Biochemist: The target is an aspartyl-phosphate phosphatase Spo0E family protein from an Anaerolineae bacterium.

Target sequence: MSETQGTISLKIARLEQQLKILSLQKQLSNNYPDHQAQLISKELTAQLQLQQMIEFRDKVYAPVNRQ

Starting antibody Fv, numbered sequentially along each chain: VH: QVQLVQSGAEVKKPGASVKVSCKASGYNITDYIIHWVRQAPGQGLEWMGNIFPRLGTTNYAEKFKNRVTMTRDTSISTAYMELSRLRSDDTAVYYCARGKFPPALAYWGQGTLVTVSS VL: DIVMTQSPLSLPVTPGEPASISCRSSQNLLSSDGNTLFEWYLQKPGQSPQLLIYKVSNRASGVPDRFSGSGSGTDFTLKISRVEAEDVGVYYCFQWSFIPATFGQGTKVEIK

Backbone model:
């Protein structure tokens, strides 16, 4: 076990914060298309990493299907 | 298991707006990106944009950026795509689709026909 | 935007014969993460599209092994080793390595 549930939760929170920051930076870059393209690429990477962390957490810690 | 059920067909006049819904079941809607794809009659598939429902953040194809709004209501597990200032060439079937890392579009809604005519 | 160009656009086939569809991207689809998010979709007549291949060469669940994907960089290929009648429809390549995500224009496969 290389990661605890607490460690995974911290990584998820960091990715969410990164995504919030990227969203603001994207809004400020509307007049700079090359810079905005770089920000969108970083956003996609962070979104995919977040999905990966959520799937890992769900497989390892058998999440409750409470919706 | 995973299912995406879309709202029914719509007939609109030019200049109106349409809002298509996509209800997700069998998973937590906040966990995965939802894409919107359209297909005009006899034409190919066209990516419109996506939404990450956890944060509500979106990316739109440039063609639609000034006319499309993608939203969600996580309390009812539903994503929305609204297209405004409709014109006749917006007549198409509109799909929602969800993936995982990867693929992007593993699960597709049944499609919603929007007809724009005078 | 990344342009995805399919060839051929129309592909009449005889059942039992192989088929091959090419897709070229206007730029390299290898992202800085080392991922090539390239996929193949089939839309059978009257249906929603369905996933065939993801990440260049991985078959989706339930897809027969007569379908295979290959390629890298800007050149990608879908092969059907022996076409069956149920394989008719329009095949689309799709990339999402970079946003905006883009589809190819489609290849219509039909029995001649």
């Amino acid at each position: 076990m290389s990661e605890t549930q607490g460690t995974i939760s911290l990584k998820i929170a960091r990715l969410e914060q990164q995504l919030k920051i990227l969203s603001l930076q994207k809004q400020l870059s509307n007049n700079y298309p090359d810079h905005q393209a770089q920000l969108i690429s970083k956003e996609l990477t962070a979104q995919l990493q977040l999905q990966q962390m959520i799937e890992f957490r769900d497989k390892v810690y058998a999440p409750v299907n409470r919706q | 298991q995973v299912q995406l059920v879309q709202s029914g067909a719509e007939v609109k006049k030019p200049g109106a707006s349409v809002k298509v819904s996509c209800k997700a079941s069998g998973y937590n809607i906040t966990d995965y990106i939802i894409h919107w794809v359209r297909q005009a009659p006899g034409q190919g598939l066209e990516w419109m944009g996506n939404i990450f429902p956890r944060l509500g953040t979106t990316n739109y194809a440039e063609k639609f950026k000034n006319r499309v709004t993608m939203t969600r209501d996580t309390s009812i597990s539903t994503a929305y795509m609204e297209l405004s200032r409709l014109r006749s060439d917006d007549t198409a079937v509109y799909y929602c689709a969800r993936g995982k890392f990867p693929p992007a579009l593993a699960y597709w809604g049944q499609g919603t026909l929007v007809t724009v005519s005078s | 935007d990344i342009v995805m160009t399919q060839s051929p656009l129309s592909l009449p086939v005889t059942p039992g014969e192989p088929a091959s569809i090419s897709c070229r991207s206007s730029q390299n689809l290898l992202s800085s993460d080392g991922n090539t998010l390239f996929e193949w979709y089939l839309q059978k007549p009257g249906q929603s599209p369905q996933l065939l291949i993801y990440k260049v060469s991985n078959r989706a669940s339930g897809v027969p092994d007569r379908f295979s994907g290959s390629g890298s960089g800007t050149d990608f290929t879908l092969k059907i080793s022996r076409v069956e009648a149920e394989d008719v429809g329009v095949y689309y390549c799709f990339q999402w390595s970079f946003i905006p995500a883009t589809f190819g224009q489609g290849t219509k496969v039909e029995i001649k």

Structural biologist: All the structures and outcomes here are computed, with effects on binding inferred from predicted complexes rather than measured.

Biochemist: What happens with H:Y27V and H:N28R in the heavy chain, together with L:I99T in the light chain?

Structural biologist: This candidate ranks lower than the start, which remains the working design. Neither CDR-H1 position holds a steady target contact before or after, and L:Thr99 in CDR-L3 rests against the target's Ile40 as the isoleucine does. Nearby, H:Asp31 loses the target's Ile54 and H:Ile33 loses Gln47, while other binder residues pick up both and H:Thr57 gains Ser23. With contacts traded like this, the cause is unclear.

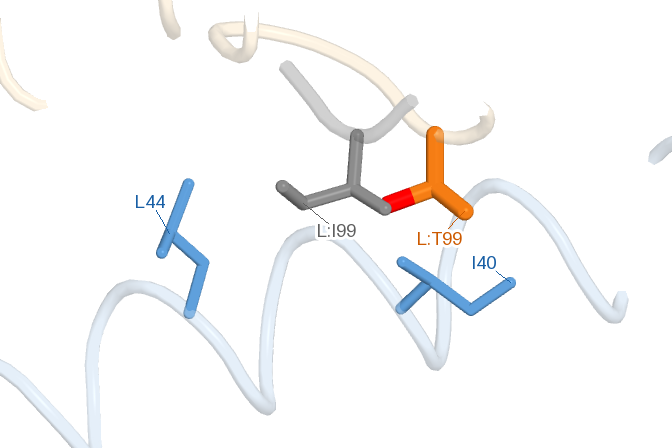
L:I99T beside the target's Ile40 and Leu44, with the old side chain in gray, the new one in orange and target residues in blue. Only one of the repeated predictions is pictured each time, with dashes for its possible hydrogen bonds; the text goes by what most predictions agree on, which may be fewer bonds.

Biochemist: How about H:I33V with H:F52Q?

Structural biologist: The pair is computed to be strongly unfavorable. In the working design, H:Ile33 meets the target's Gln47, and the ring of H:Phe52 in CDR-H2 lies against Leu19, Gln47 and Leu50. The candidate has no reliable placement on the target. A polar glutamine plausibly covers those leucines poorly, though the shorter valine may contribute too.

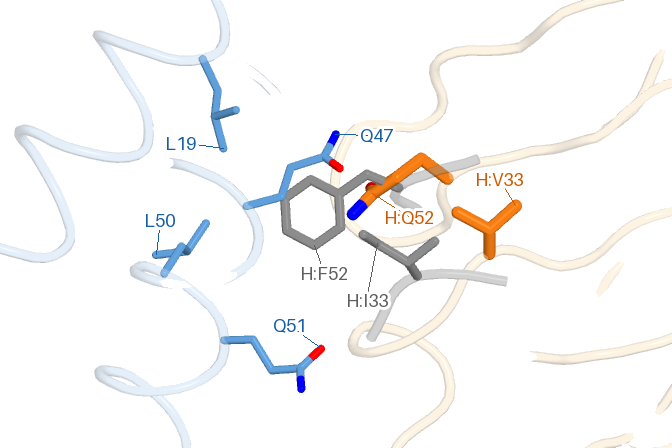
H:F52Q and H:I33V with the target's Leu19, Gln47, Leu50 and Gln51.

Biochemist: And H:K100R and H:L105F in CDR-H3, combined with L:W96Y?

Structural biologist: That is expected to be a weaker binder. H:Lys100 only grazes the target's Gln51 and Glu55, whereas arginine forms a salt bridge with Glu55, and H:Asp31 gains one with Arg57. Heavy position 105 makes no lasting target contact either way. But L:Trp96 in CDR-L3 packs against Leu44 and Leu48, which the smaller tyrosine hardly reaches. I suspect the lost hydrophobic cover outweighs the new charge pairs.

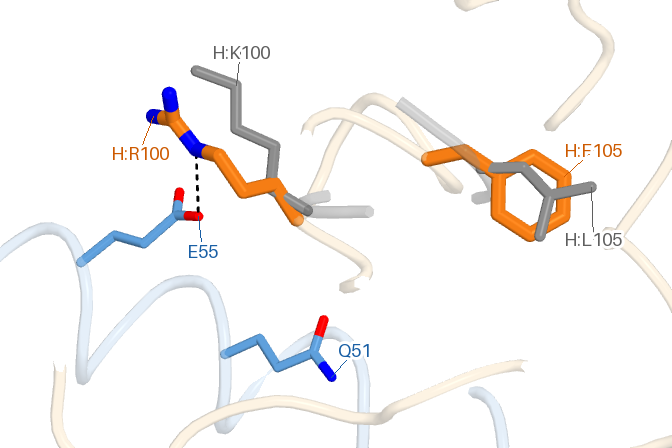
H:K100R and H:L105F with the target's Gln51 and Glu55.

Biochemist: What does the model make of H:T57F plus L:L37M?

Structural biologist: It finds the candidate far less likely to bind. H:Thr57 in CDR-H2 brushes the target's Ser23, Glu43 and Gln47, and L:Leu37 in CDR-L1 just reaches Leu48. A phenyl ring might crowd that polar patch, but the new complex is too uncertain to show it or to clear the methionine.

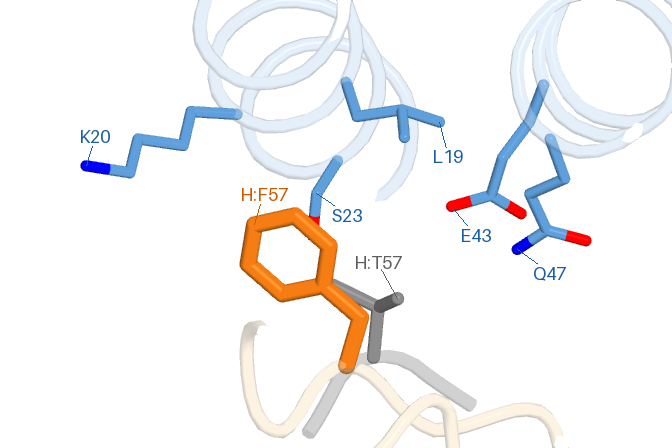
H:T57F with the target's Leu19, Lys20, Ser23, Glu43 and Gln47.

Biochemist: Take L:L37P and L:I99Y, both in the light chain.

Structural biologist: Together they rank lower. The original residues provide a faint contact with the target's Leu48 and packing against Ile40, and no dependable pose emerges once they are replaced. Proline restricts the backbone and tyrosine needs more room than isoleucine, so either could be responsible.

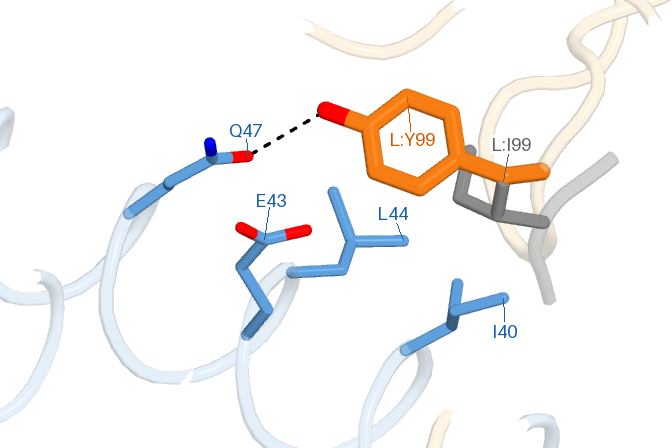
L:I99Y with the target's Ile40, Glu43, Leu44 and Gln47.

Biochemist: What about the CDR-H1 neighbours, H:Y32I and H:I33V?

Structural biologist: Those substitutions are computed to be unfavorable, so we still have the starting design. H:Tyr32 packs against the target's Gln51 and Glu55 and hydrogen-bonds to Glu55. Isoleucine, with no ring or hydroxyl, keeps only Gln51. Valine scarcely reaches Gln47, and H:Phe101 loses its contact with Gln52. The smaller side chains seem to leave this stretch of helix less well covered.

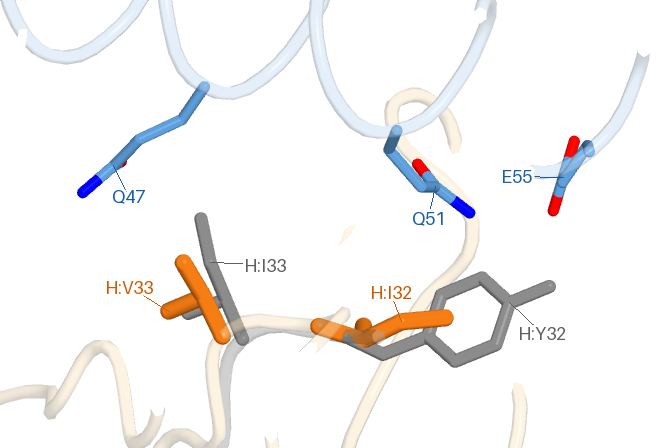
H:Y32I and H:I33V with the target's Gln47, Gln51 and Glu55.

Biochemist: How does H:T57S fare alongside H:K100R?

Structural biologist: The candidate ranks much higher and becomes the working design. Serine keeps threonine's light contacts with the target's Ser23, Glu43 and Gln47. Where lysine hardly engages, H:Arg100 makes a salt bridge with Glu55 and a backbone hydrogen bond with Gln51. Arginine's long reach and broad charged end suit a glutamate, making it the likelier contributor. Still, it is never tested alone, and it also appears in the lower-ranking candidate with H:L105F and L:W96Y.

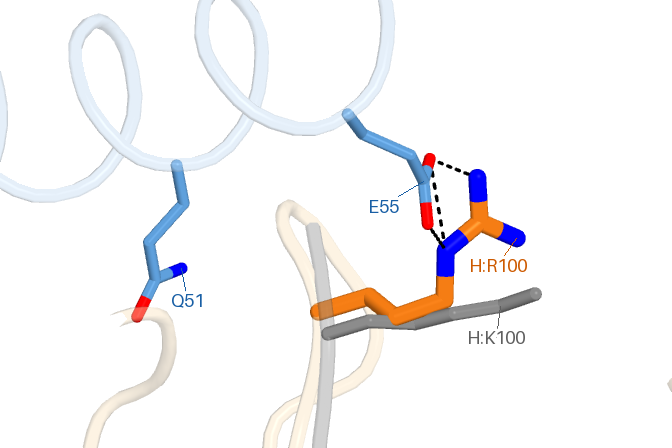
H:K100R with the target's Gln51 and Glu55.

Biochemist: On that background, what follows from H:Y32F and H:R54K?

Structural biologist: We would expect a far weaker binder, conservative as both substitutions look. H:Tyr32 hydrogen-bonds to the target's Glu55, and H:Arg54 in CDR-H2 forms a salt bridge with Glu16. Phenylalanine lacks the hydroxyl, while lysine keeps the charge but changes its reach and geometry. Either might matter, but the model cannot place the candidate with confidence.

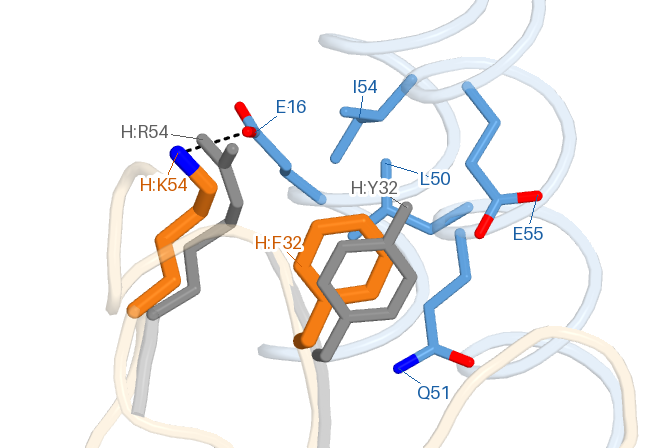
H:Y32F and H:R54K with the target's Glu16, Leu50, Gln51, Ile54 and Glu55.

Biochemist: Suppose we combine H:I33L, H:F101A and H:P102S.

Structural biologist: By the model, that is more likely to bind, and all three substitutions carry into the working design. H:Leu33 keeps the target's Gln47 but gives up isoleucine's packing and backbone hydrogen bond with Gln51. In CDR-H3, H:Phe101 lies against Leu48, Gln51, Gln52 and Glu55. Alanine retains the two glutamines, loses Leu48 and makes a backbone hydrogen bond with Glu55, against which H:Tyr32 now packs. Position 102 has no steady target contact as proline or serine. Perhaps a slimmer, more flexible loop settles better around Glu55, though no single substitution can take the credit.

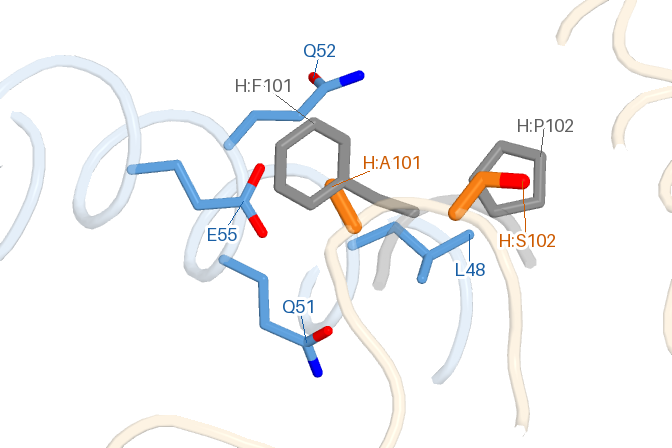
H:F101A and H:P102S with the target's Leu48, Gln51, Gln52 and Glu55.

Biochemist: Where do H:D31G, H:L55Y and H:N59Q leave us?

Structural biologist: With a candidate that ranks far lower and has no trustworthy pose. In the working design, H:Asp31 packs against the target's Ile54, close to the like-charged Asp58. In CDR-H2, H:Leu55 lies against Leu19 and Lys20, and H:Asn59 hydrogen-bonds to Lys26 and Glu43. Any relief from removing the charge may be outweighed by lost packing or by longer side chains that no longer fit.

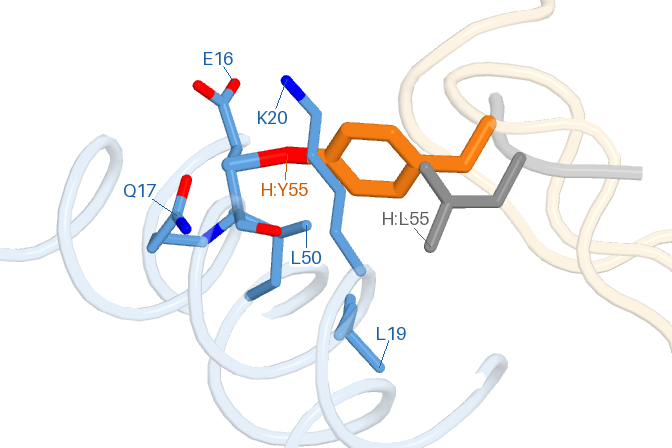
H:L55Y with the target's Glu16, Gln17, Leu19, Lys20 and Leu50.

Biochemist: And H:D31N with H:F52I and H:L55Q?

Structural biologist: The combination is computed to be highly unfavorable, and its binding geometry is unresolved. Asparagine removes the charge near the target's Asp58 with little change in shape. However, H:Phe52 covers Leu19 and Leu50, and H:Leu55 shares Leu19. Losing the ring and making its neighbour polar probably undermines that hydrophobic patch, so we learn little about the asparagine itself.

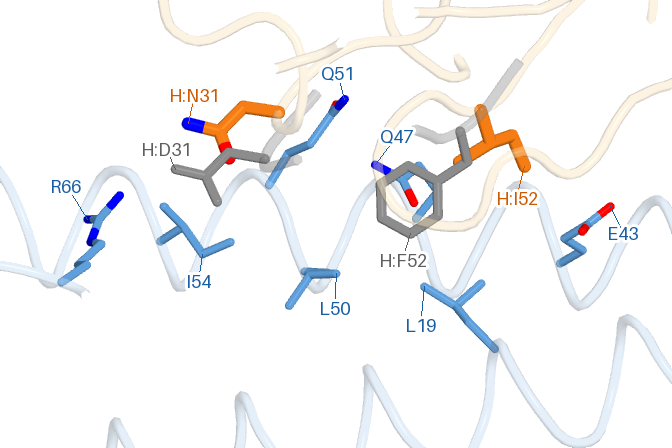
H:F52I and H:D31N with target residues including Leu19, Gln47, Leu50 and Ile54.

Biochemist: What is the prediction for H:N28E and H:R54Y?

Structural biologist: A much weaker binder is expected, in a shifted pose. H:Asn28 only skims the target's Arg66, while glutamate hydrogen-bonds to the terminal Gln67. Tyrosine at position 54 packs against Glu16 and Lys20 but cannot reproduce arginine's salt bridge with Glu16. That charge pair may help hold the antibody in position, and a bond to the target's tail seems a poor replacement.

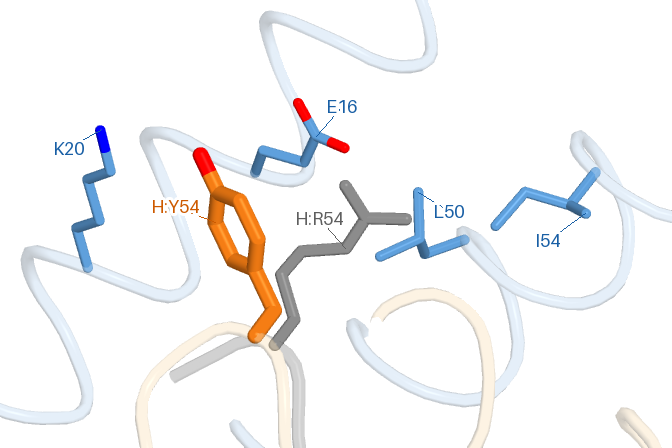
H:R54Y with the target's Glu16, Lys20, Leu50 and Ile54.

Biochemist: Consider H:L55W and H:S57K, both in CDR-H2.

Structural biologist: Binding becomes much less likely, by the model, which finds no convincing arrangement. Leucine fits against the target's Leu19 and Lys20, and serine sits lightly by Ser23, Glu43 and Gln47. Both replacements are far bigger, and lysine brings positive charge toward a helix bearing Lys20 and Lys26. Crowding or repulsion is possible, but remains a guess.

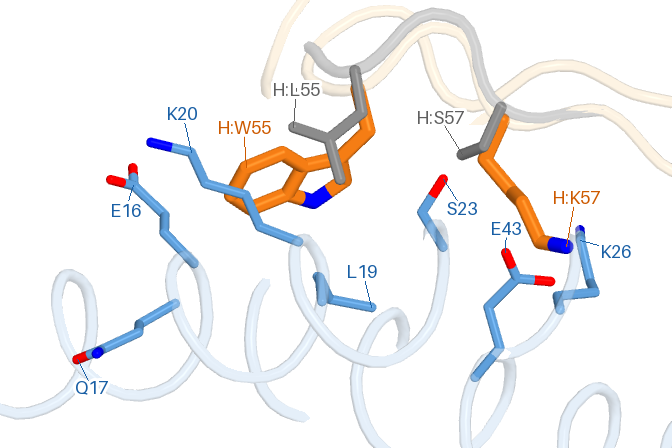
H:L55W and H:S57K, laid onto the earlier design's pose, with target residues including Leu19, Lys20, Ser23, Lys26 and Glu43.

Biochemist: How do H:Y32W, H:L33G and L:I99N compare with the working design?

Structural biologist: They rank well below it, a large drop. Tryptophan loses tyrosine's packing against the target's Gln51 and Glu55, and glycine loses leucine's contact with Gln47, while L:Asn99 still meets Ile40. The pose moves: H:Asp31 leaves Ile54, H:Phe52 leaves Leu19 and gains Glu43 and Leu44, and H:Pro53 picks up Gln47. This suggests that the two CDR-H1 side chains help seat the antibody.

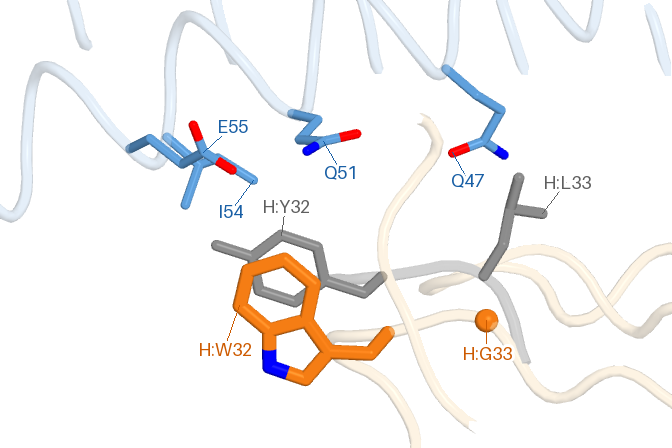
H:Y32W and H:L33G with the target's Gln47, Gln51, Ile54 and Glu55.

Biochemist: What if H:Y32W comes with L:L37I and L:I99V?

Structural biologist: That set is computed to be very unfavorable. It alters the tyrosine against the target's Gln51 and Glu55, a leucine at the edge of Leu44 and Leu48, and the isoleucine against Ile40. With no credible pose, contacts cannot explain the result. Every candidate replacing H:Tyr32 ranks lower, which hints that tyrosine suits this spot, although other substitutions always accompany the change.

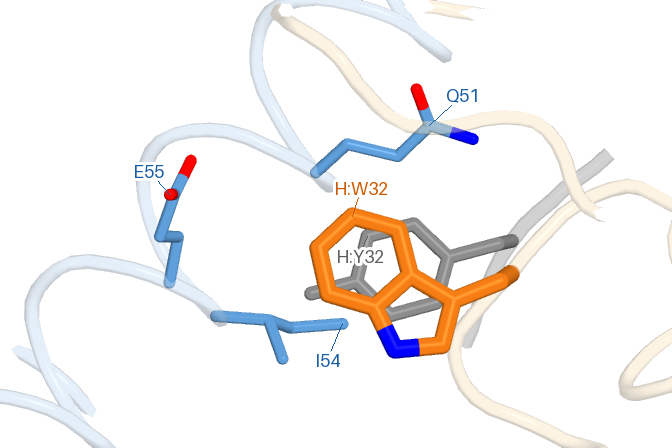
H:Y32W with the target's Gln51, Ile54 and Glu55.

Biochemist: Which design comes out best overall?

Structural biologist: The one carrying H:I33L, H:T57S, H:K100R, H:F101A and H:P102S. It ranks far higher than the start, and its interface is predicted with confidence.

Final sequence: VH: QVQLVQSGAEVKKPGASVKVSCKASGYNITDYLIHWVRQAPGQGLEWMGNIFPRLGSTNYAEKFKNRVTMTRDTSISTAYMELSRLRSDDTAVYYCARGRASPALAYWGQGTLVTVSS VL: DIVMTQSPLSLPVTPGEPASISCRSSQNLLSSDGNTLFEWYLQKPGQSPQLLIYKVSNRASGVPDRFSGSGSGTDFTLKISRVEAEDVGVYYCFQWSFIPATFGQGTKVEIK

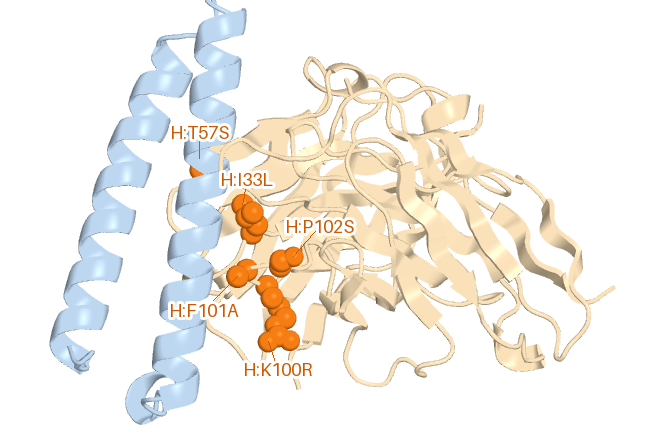
The whole final complex, with the target in pale blue, the binder in pale orange and the side chains that differ from the start as orange spheres.

Biochemist: So what does this target want from a binder?

Structural biologist: The predictions favor arginines opposite two of its glutamates: H:Arg54 at Glu16 and H:Arg100 at Glu55. Around the target's Gln51, Gln52 and Glu55, they favor H:Tyr32 and a small H:Ala101, with aliphatic H:Leu33 against Gln47.

They also favor hydrophobic cover, with H:Phe52 and H:Leu55 over the target's Leu19 and Leu50, L:Trp96 over Leu44 and Leu48, and L:Ile99 on Ile40. Short polar residues supply hydrogen bonds, H:Asn59 to Lys26 and Glu43 and L:Asp33 to Thr45, while H:Thr58 makes a backbone hydrogen bond with Lys26. H:Asp31 stays on Ile54 despite the nearby Asp58, and the benefit of neutralizing it is unresolved.

The predictions discourage bulky residues at heavy positions 55 and 57, polar replacements over the target's leucines, shrinking H:Leu33 or L:Trp96, and replacing H:Tyr32 or H:Arg54. Since the substitutions all come in groups, each preference at a single position is an inference.